# A nanobody against a Moritella OmpR/PhoB-type domain

The target is an OmpR/PhoB-type domain-containing protein from Moritella, and the sequence here may cover just one domain of it. The binding site is a loop and the helical segments on either side, which offer a mix of hydrophobic, polar and charged side chains.

Target sequence: MQLGNDTLERKSLLEEFVVEIDGKIISSKTKVVLDAETGLMLTIISRPQRNIINVLYNNAGIIFSKKDIKEIGWPGRVVSNSSVVVAISEIRSVIGNNRIITISGEGYLFNSLL

Starting nanobody (VHH, 120 residues): QLQLVESGGGLVQPGGSLRLSCEASGFYISNLVMGWYRQAPGKQRELVAYIATMLLIDYADSVKGRFTISRDNAKNTVYLQMNSLRPEDTAIYYCAKVGANRREPAEGYWGKGTPVTVSS

Structure prediction before any mutation:
């Protein structure tokens, strides 16, 4: 059934995104996280963090290993496992501990069920 | 309306090649983990390949080195290039958003399939 939310279907050529998680708007175009109701700035996040949030959110329930997270956040660059752990911690401070679940020995997933 | 439409299947001799296409409408596939699945007669459906980003790609062992998954976000399309085809590749091929356990497509995000027959 075709029910697009935009009659002029927009195809992203630059992997642009806007997501809303628990009243917070996160966009590929800015480091600013906005309150969806008021439009006010809540905090800032980095490009790796925005990309990780976007991929995990749109693929809720899929486990992404630390290796996967490295490729999502820092494509073509070498980063440590500790960089992943720090990024996940920072993401949790923005969208909540209950949204990013650690699956011990395997990786991380986005929990869409709250 | 959300649709995934596969095309490019057909009858091909062993050793031949086919390129499958899957065009999405009603939603964007960028940032989704997209995959190809196949189901042969009397067999369970299996994941053939998935792509999350250009660098986050994986394949079933049986097709590594012969098949290549790719995407063109500008065309909202996923591709499967199948080379060196074998009779055991005969199946209906489905494009889908990958589900949580990766063995099954996400509910409501898969197409009707395109048949591929590899026979001499």
């Amino acid at each position: 059934m075709q029910l697009g939310n935009d009659t002029l279907e927009r195809k992203s050529l630059l992997e642009e995104f806007v997501v809303e998680i628990d009243g917070k708007i996160i966009s590929s175009k800015t480091k600013v996280v906005l309150d969806a109701e008021t439009g006010l700035m809540l905090t800032i996040i980095s490009r790796p963090q925005r990309n990780i949030i976007n991929v995990l959110y749109n693929n809720a329930g899929i486990i992404f290993s630390k290796k996967d997270i490295k490729e999502i956040g820092w494509p073509g660059r070498v980063v440590s496992n500790s960089s992943v752990v720090v990024a996940i911690s920072e993401i949790r401070s923005v969208i909540g501990n209950n949204r990013i679940i650690t699956i011990s020995g395997e990786g991380y997933l986005f929990n869409s069920l709250l | 309306q959300l649709q995934l439409v596969e095309s490019g299947g057909g009858l091909v001799q062993p050793g031949g090649s086919l390129r499958l296409s899957c065009e999405a409408s009603g939603f964007y596939i960028s940032n989704l983990v997209m995959g190809w699945y196949r189901q042969a007669p009397g067999k369970q459906r299996e994941l053939v390949a998935y792509i999350a980003t250009m660098l986050l790609i994986d394949y079933a062992d049986s097709v590594k080195g012969r098949f290549t998954i790719s995407r063109d976000n500008a065309k909202n399309t996923v591709y499967l290039q199948m080379n060196s085809l074998r009779p055991e590749d005969t199946a209906i091929y489905y494009c889908a958003k990958v589900g949580a356990n990766r063995r099954e497509p996400a509910e409501g995000y898969w197409g009707k399939g395109t048949p591929v027959t590899v026979s001499s």

All structures and binding changes described here are computational predictions, unconfirmed by measurement. Residues are numbered sequentially along each chain, not by an antibody scheme. Each step mutates the current lead, meaning the best design so far, and is compared with it.

## CDR1 and CDR2 around the target loop

Step 1. Binder Ser30 in CDR1 has no steady contact, while Leu56 in CDR2 rests against target Phe64 and Asp68. Do p.Ser30Gln and p.Leu56Arg together make a better or a worse binder?

Result: A better binder, by prediction, and it becomes the current lead. Gln30 meets target Glu15, and Arg56 forms a salt bridge with target Asp68. The pose shifts, and binder Asn31, Leu55 and Arg102 lose their contacts with target Asn54, Pro75 and Ile63, respectively. Charge pairing is a plausible benefit, but neither mutation can be credited alone.

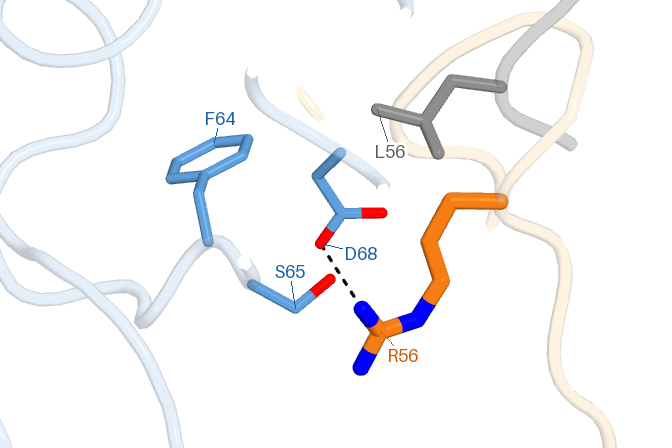
The p.Leu56Arg site, with the old side chain in gray, the new one in orange, and target Phe64, Ser65 and Asp68 in blue. In every panel, a dashed line is a polar contact in that particular model; the description keeps to bonds found in a majority of the models.

Step 2. Binder Val33 in CDR1 nestles against target Asn59, Ile62 and Phe64, and its backbone hydrogen-bonds to that asparagine. What happens to binding with p.Val33Asn?

Result: Predicted binding gets much weaker, so Val33 stays. The variant has no reliable pose. A polar amide probably suits this largely hydrophobic patch poorly.

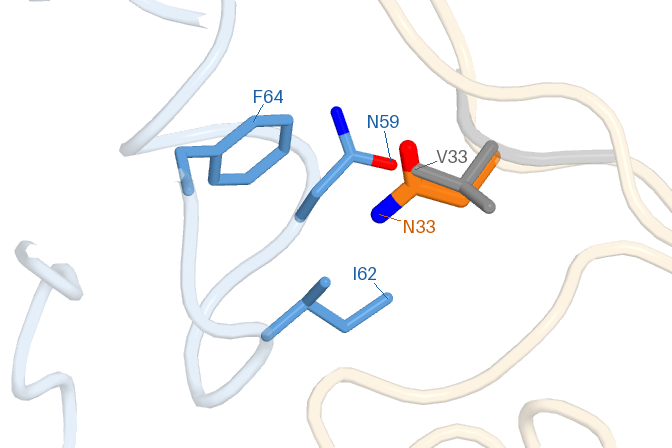
The p.Val33Asn variant laid onto the earlier design's pose, beside target Asn59, Ile62 and Phe64.

Step 3. Alanine would shorten the same valine, which reaches target Asn59, Ile62 and Phe64. Is p.Val33Ala neutral for binding?

Result: No, it is predicted to be detrimental and is dropped. The complex cannot be modelled with confidence. Alanine is still nonpolar, which suggests that the position needs some bulk too.

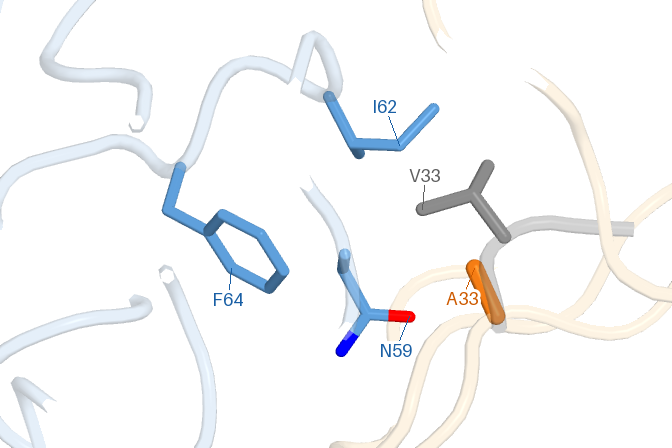
The p.Val33Ala site with target Asn59, Ile62 and Phe64.

Step 4. Next door, binder Leu32 lies against target Asn58. What is the call on p.Leu32Gln: keep, cut or indifferent?

Result: Cut; computed binding worsens. No dependable pose emerges. Glutamine is close to leucine in size, so the loss may reflect a need for a nonpolar surface, even opposite a polar target residue.

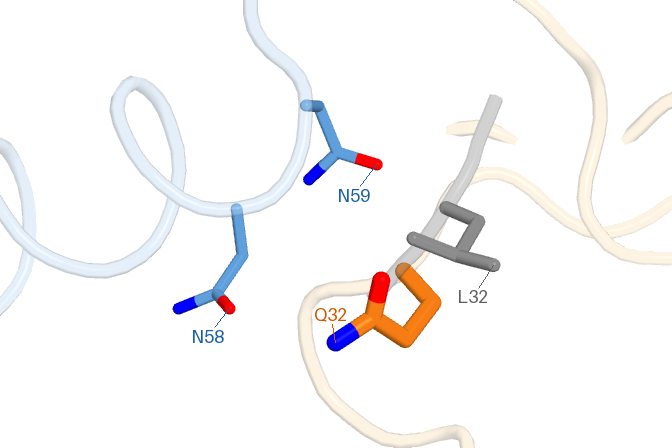
The p.Leu32Gln site with target Asn58 and Asn59.

Step 5. Binder Ala52 in CDR2 only grazes target Phe64. Which binds more strongly, p.Ala52Phe or the current lead?

Result: The variant is predicted to be stronger and takes the lead. Phe52 reaches target Val55, Phe64 and Ile72, while the pose shifts and binder Gln30 leaves target Glu15. The ring probably fills hydrophobic space that alanine leaves empty.

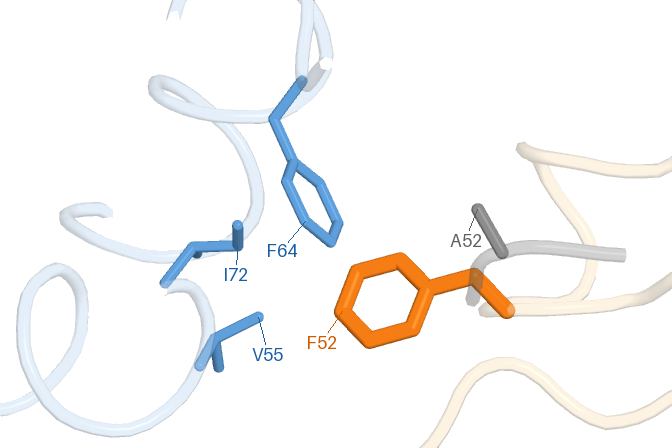
The p.Ala52Phe site with target Val55, Phe64 and Ile72.

Step 6. Binder Phe52 now sits among target Val55, Phe64 and Ile72. Does p.Phe52Thr make a better or a worse binder?

Result: A far worse binder in the prediction, so Phe52 remains. There is no trustworthy pose, but small, partly polar threonine is unlikely to replace the ring's packing.

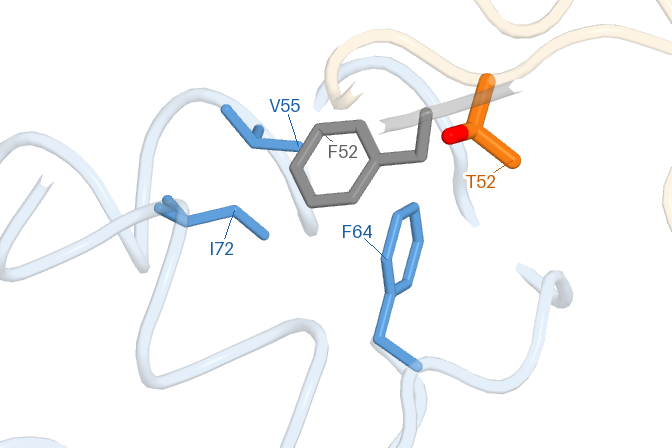
The p.Phe52Thr site with target Val55, Phe64 and Ile72.

## CDR3 and the surrounding contacts

Step 7. Binder Ala100 in CDR3 rests on target Gly61. What happens to binding with p.Ala100Leu?

Result: Modelled binding gets weaker, and Ala100 stays. Leu100 still touches target Gly61, but the pose moves. Glycine lets a partner come close to the backbone, so a larger side chain may displace the binder while gaining no new partner.

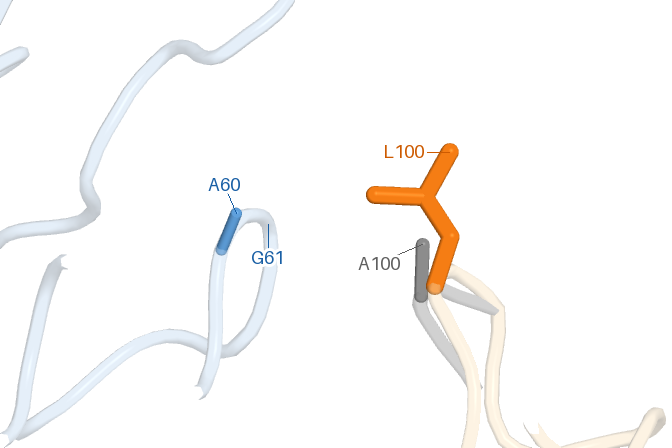
The p.Ala100Leu site with target Ala60 and Gly61, the old binder laid onto the new pose.

Step 8. Binder Leu32 contacts target Asn58, and binder Leu55 in CDR2 leans on target Glu71. Is combining p.Leu32Ala with p.Leu55Val neutral?

Result: No, the pair is predicted to be highly detrimental, and neither is kept. The variant cannot be placed reliably. Losing Leu32 may contribute, as step 4 suggests, but the two effects are not separated.

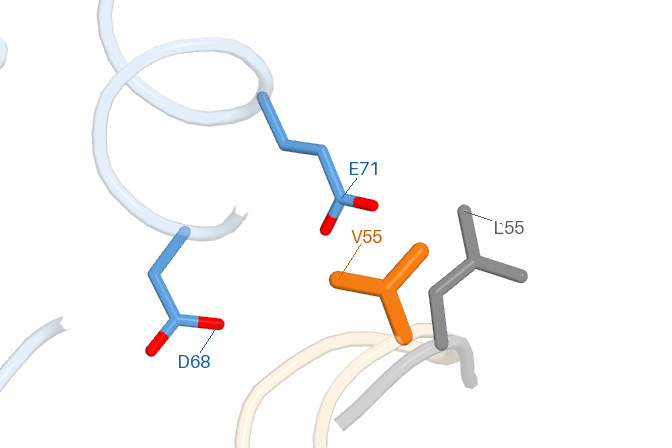
The p.Leu55Val site with target Asp68 and Glu71, the variant laid onto the earlier design's pose.

Step 9. Binder Lys97 in CDR3 hydrogen-bonds to the backbone of target Asn58. Is p.Lys97Thr one to keep, cut or be indifferent about?

Result: Cut; predicted binding worsens sharply. The pose is uncertain, but threonine is probably too short to reach the backbone as lysine does.

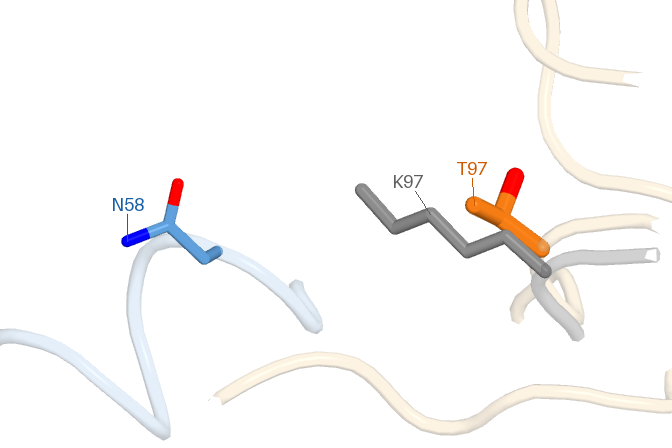
The p.Lys97Thr site with target Asn58.

Step 10. Binder Tyr28 in CDR1 lies along target Ser12 and Leu13. How does p.Tyr28His rank against the current lead?

Result: They look equivalent by computation, and the lead keeps Tyr28. His28 retains the contact with target Leu13, so a smaller ring seems adequate here.

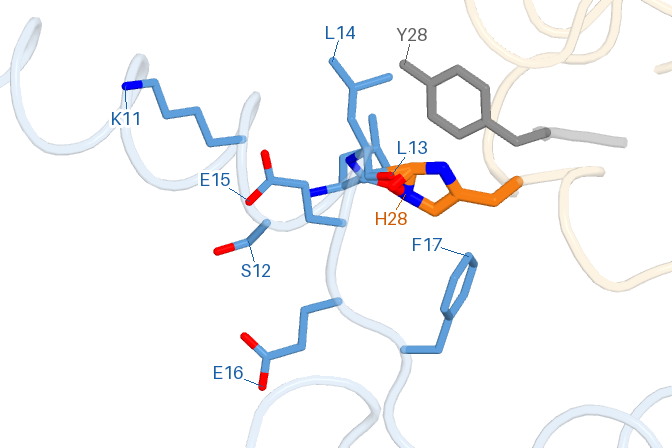
The p.Tyr28His site with the target stretch from Lys11 to Phe17.

## The target surface from Asn58 to Asp68

Step 11. With Phe52 in place, binder Val33 touches target Ile62 and keeps its backbone hydrogen bond to target Asn59. Does p.Val33Asn make a better or a worse binder in this setting?

Result: A far worse binder is again predicted, and valine stays. No convincing pose is found. The repeat suggests that the amide is a poor match whether binder position 52 holds alanine or phenylalanine.

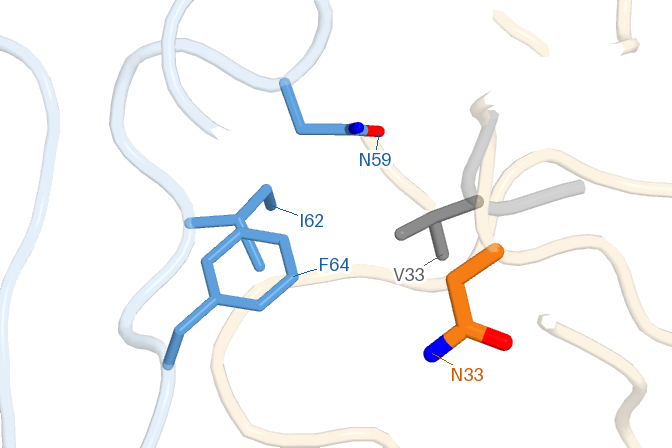
The p.Val33Asn site with target Asn59, Ile62 and Phe64.

Step 12. Binder Val33 engages target Asn59 and Ile62, while binder Phe52 covers target Val55, Phe64 and Ile72. What happens with p.Val33Ile plus p.Phe52Val?

Result: Binding is predicted to weaken, so both are dropped. Ile33 keeps the backbone bond and touches target Asn59, Ile62 and Phe64, but Val52 only brushes target Phe64 and Asp68. In the shifted pose, binder Tyr28 and Asn31 gain contacts with target Phe17 and Asn54, while binder Val98 and Ala100 leave target Ile62 and Gly61. The missing ring is a likely cost, though isoleucine's own effect is unknown.

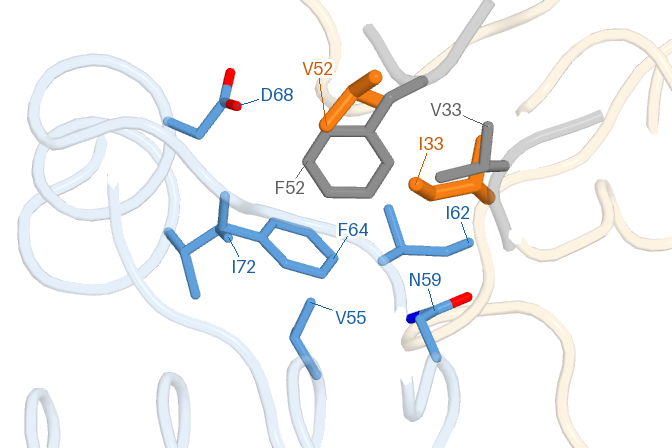
The p.Val33Ile and p.Phe52Val sites with target Val55, Asn59, Ile62, Phe64, Asp68 and Ile72.

Step 13. Binder Arg56 lies against target Asp68, forms a salt bridge with it, and hydrogen-bonds to the backbone of target Ile63. Is p.Arg56Gln neutral?

Result: No, the computed loss is large, and Arg56 stays. The variant lacks a reliable pose. Glutamine can form hydrogen bonds but is shorter and uncharged, which points to arginine's charge and reach as the useful features.

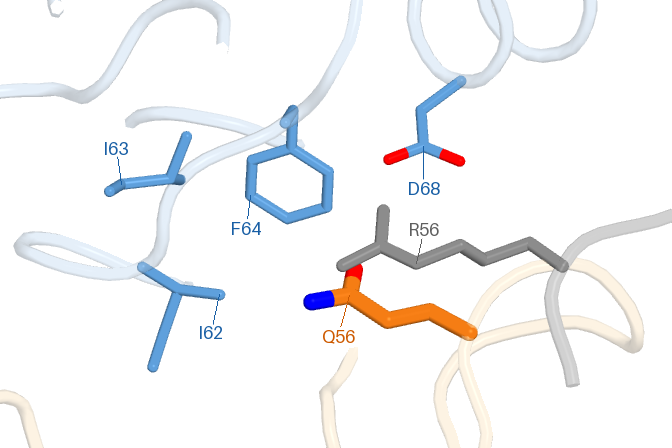
The p.Arg56Gln site with target Ile62, Ile63, Phe64 and Asp68.

Step 14. Binder Val33 meets target Asn59 and Ile62, and binder Ala100 meets target Gly61. What is the call on p.Val33Thr with p.Ala100Gln: keep, cut or indifferent?

Result: Cut; modelled binding worsens greatly, and the pose is unresolved. Threonine puts a hydroxyl near hydrophobic surface, and glutamine adds bulk where leucine was unfavorable. Either or both could be responsible.

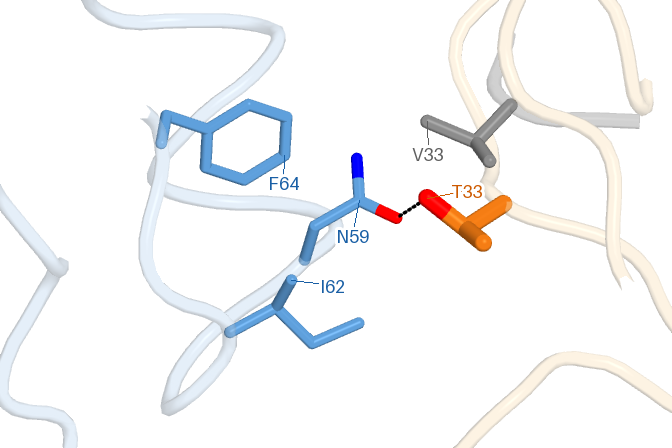
The p.Val33Thr site with target Asn59, Ile62 and Phe64.

Step 15. Binder Leu32 still rests against target Asn58. Which binds more strongly, p.Leu32Asp or the current lead?

Result: The current lead, by a wide predicted margin, so it stands. Asp32 makes only glancing contact with target Asn58 and Asn59. Binder Thr53 gains packing and a hydrogen bond with target Glu71, while binder Val98 loses target Ile62. Lost leucine packing and the cost of partly burying a charge probably outweigh the gain.

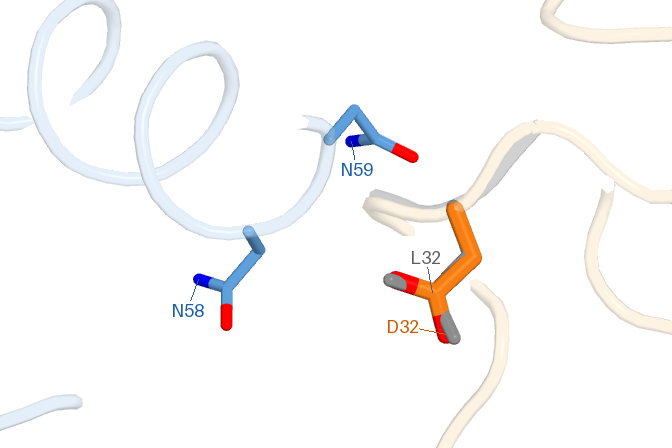
The p.Leu32Asp site with target Asn58 and Asn59, the old binder laid onto the new pose.

## CDR2 beside target Glu71

Step 16. Binder Leu55 presses against target Glu71. Does p.Leu55Ser make a better or a worse binder?

Result: A better binder is predicted, and it becomes the current lead. Ser55 hydrogen-bonds to target Glu71 through both backbone and side chain. A small hydroxyl donor likely suits the carboxylate better than a hydrocarbon does.

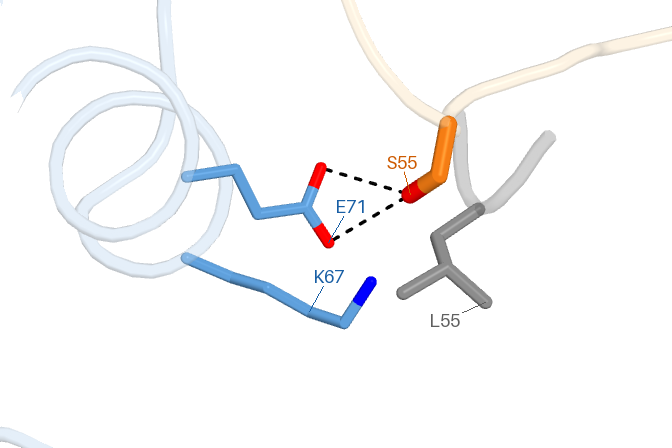
The p.Leu55Ser site with target Lys67 and Glu71.

Step 17. Binder Asn31 in CDR1 touches target Val55 and makes a backbone hydrogen bond to target Asn59, while binder Met54 in CDR2 lies across target Glu71 and Ile72. What happens with p.Asn31Arg plus p.Met54Val?

Result: Nothing really; predicted binding is roughly unchanged, and neither is carried forward. Arg31 keeps the backbone bond but loses the packing, and Val54 contacts target Asp68, Glu71 and Ile72. Both mutations may be tolerated, or their effects may cancel.

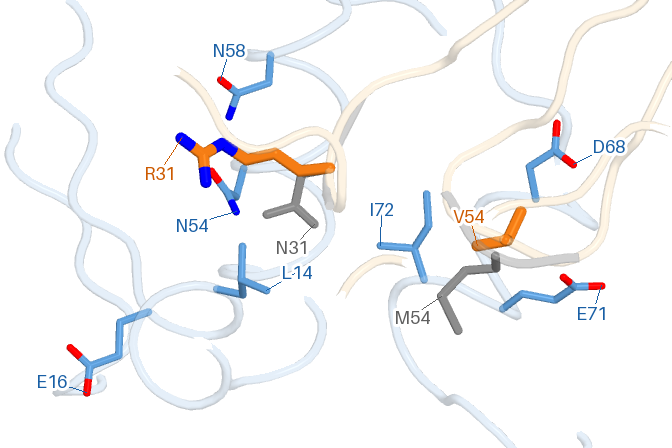
The p.Asn31Arg and p.Met54Val sites with target residues including Asn54, Asn58, Asp68, Glu71 and Ile72.

Step 18. Glycine would remove the binder Met54 side chain that contacts target Glu71 and Ile72. Is p.Met54Gly neutral?

Result: No, it is predicted to be beneficial and takes the lead. Gly54 scarcely reaches target Glu71, and the pose shifts. The contacts do not explain the gain; glycine's small size or backbone freedom may let CDR2 settle more favorably.

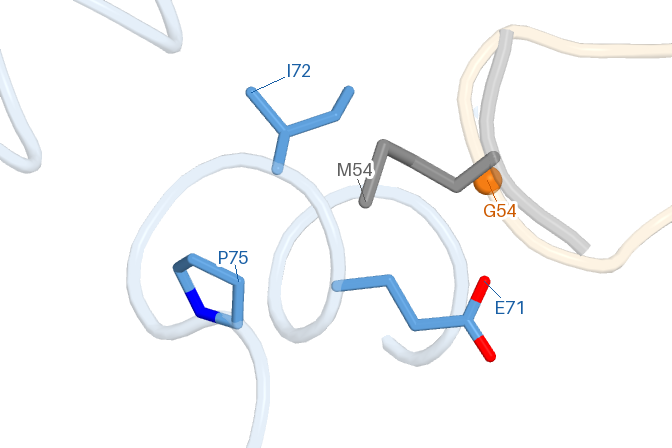
The p.Met54Gly site with target Glu71, Ile72 and Pro75.

## The interface as a whole

The best design overall comes from step 18 and carries p.Ser30Gln, p.Ala52Phe, p.Met54Gly, p.Leu55Ser and p.Leu56Arg. It is predicted to bind far better than the start, with a confidently modelled interface.

Final sequence: QLQLVESGGGLVQPGGSLRLSCEASGFYIQNLVMGWYRQAPGKQRELVAYIFTGSRIDYADSVKGRFTISRDNAKNTVYLQMNSLRPEDTAIYYCAKVGANRREPAEGYWGKGTPVTVSS

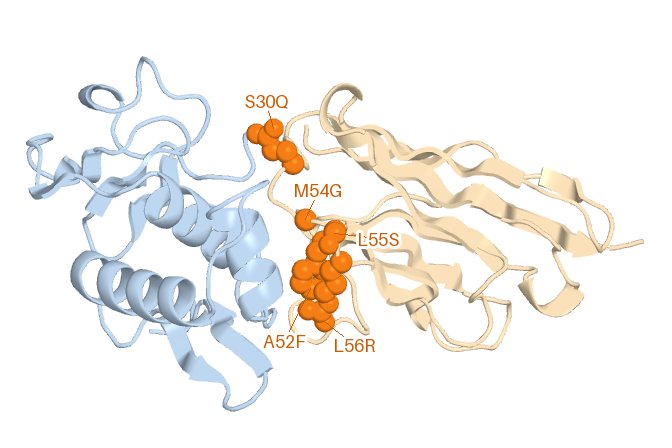
The whole final complex, with the target in pale blue, the binder in pale orange, and side chains that differ from the start as orange spheres.

The predictions favor a hydrophobic center built on binder Val33 and Phe52, which both contact target Ile62 and Phe64 in the final model. Position 33 suits a branched nonpolar side chain and position 52 a large aromatic one, with binder Leu32 alongside on target Asn58.

Around that center, they favor matched polar partners: a long positive side chain at binder position 56 for target Asp68, a small hydrogen-bond donor at 55 for target Glu71, and lysine at 97 for the backbone of target Asn58. The backbones of binder Asn31 and Val33 bond to target Asn59. Small residues do best at binder positions 54 and 100, while 28 accepts tyrosine or histidine. Binder Gln30 has no demonstrated benefit of its own.

For predicted binding, the binder changes to avoid are polar or charged replacements for Leu32, smaller or polar ones for Val33, loss of the Phe52 ring, shorter uncharged substitutes for Arg56 or Lys97, and added bulk at Ala100, opposite target Gly61.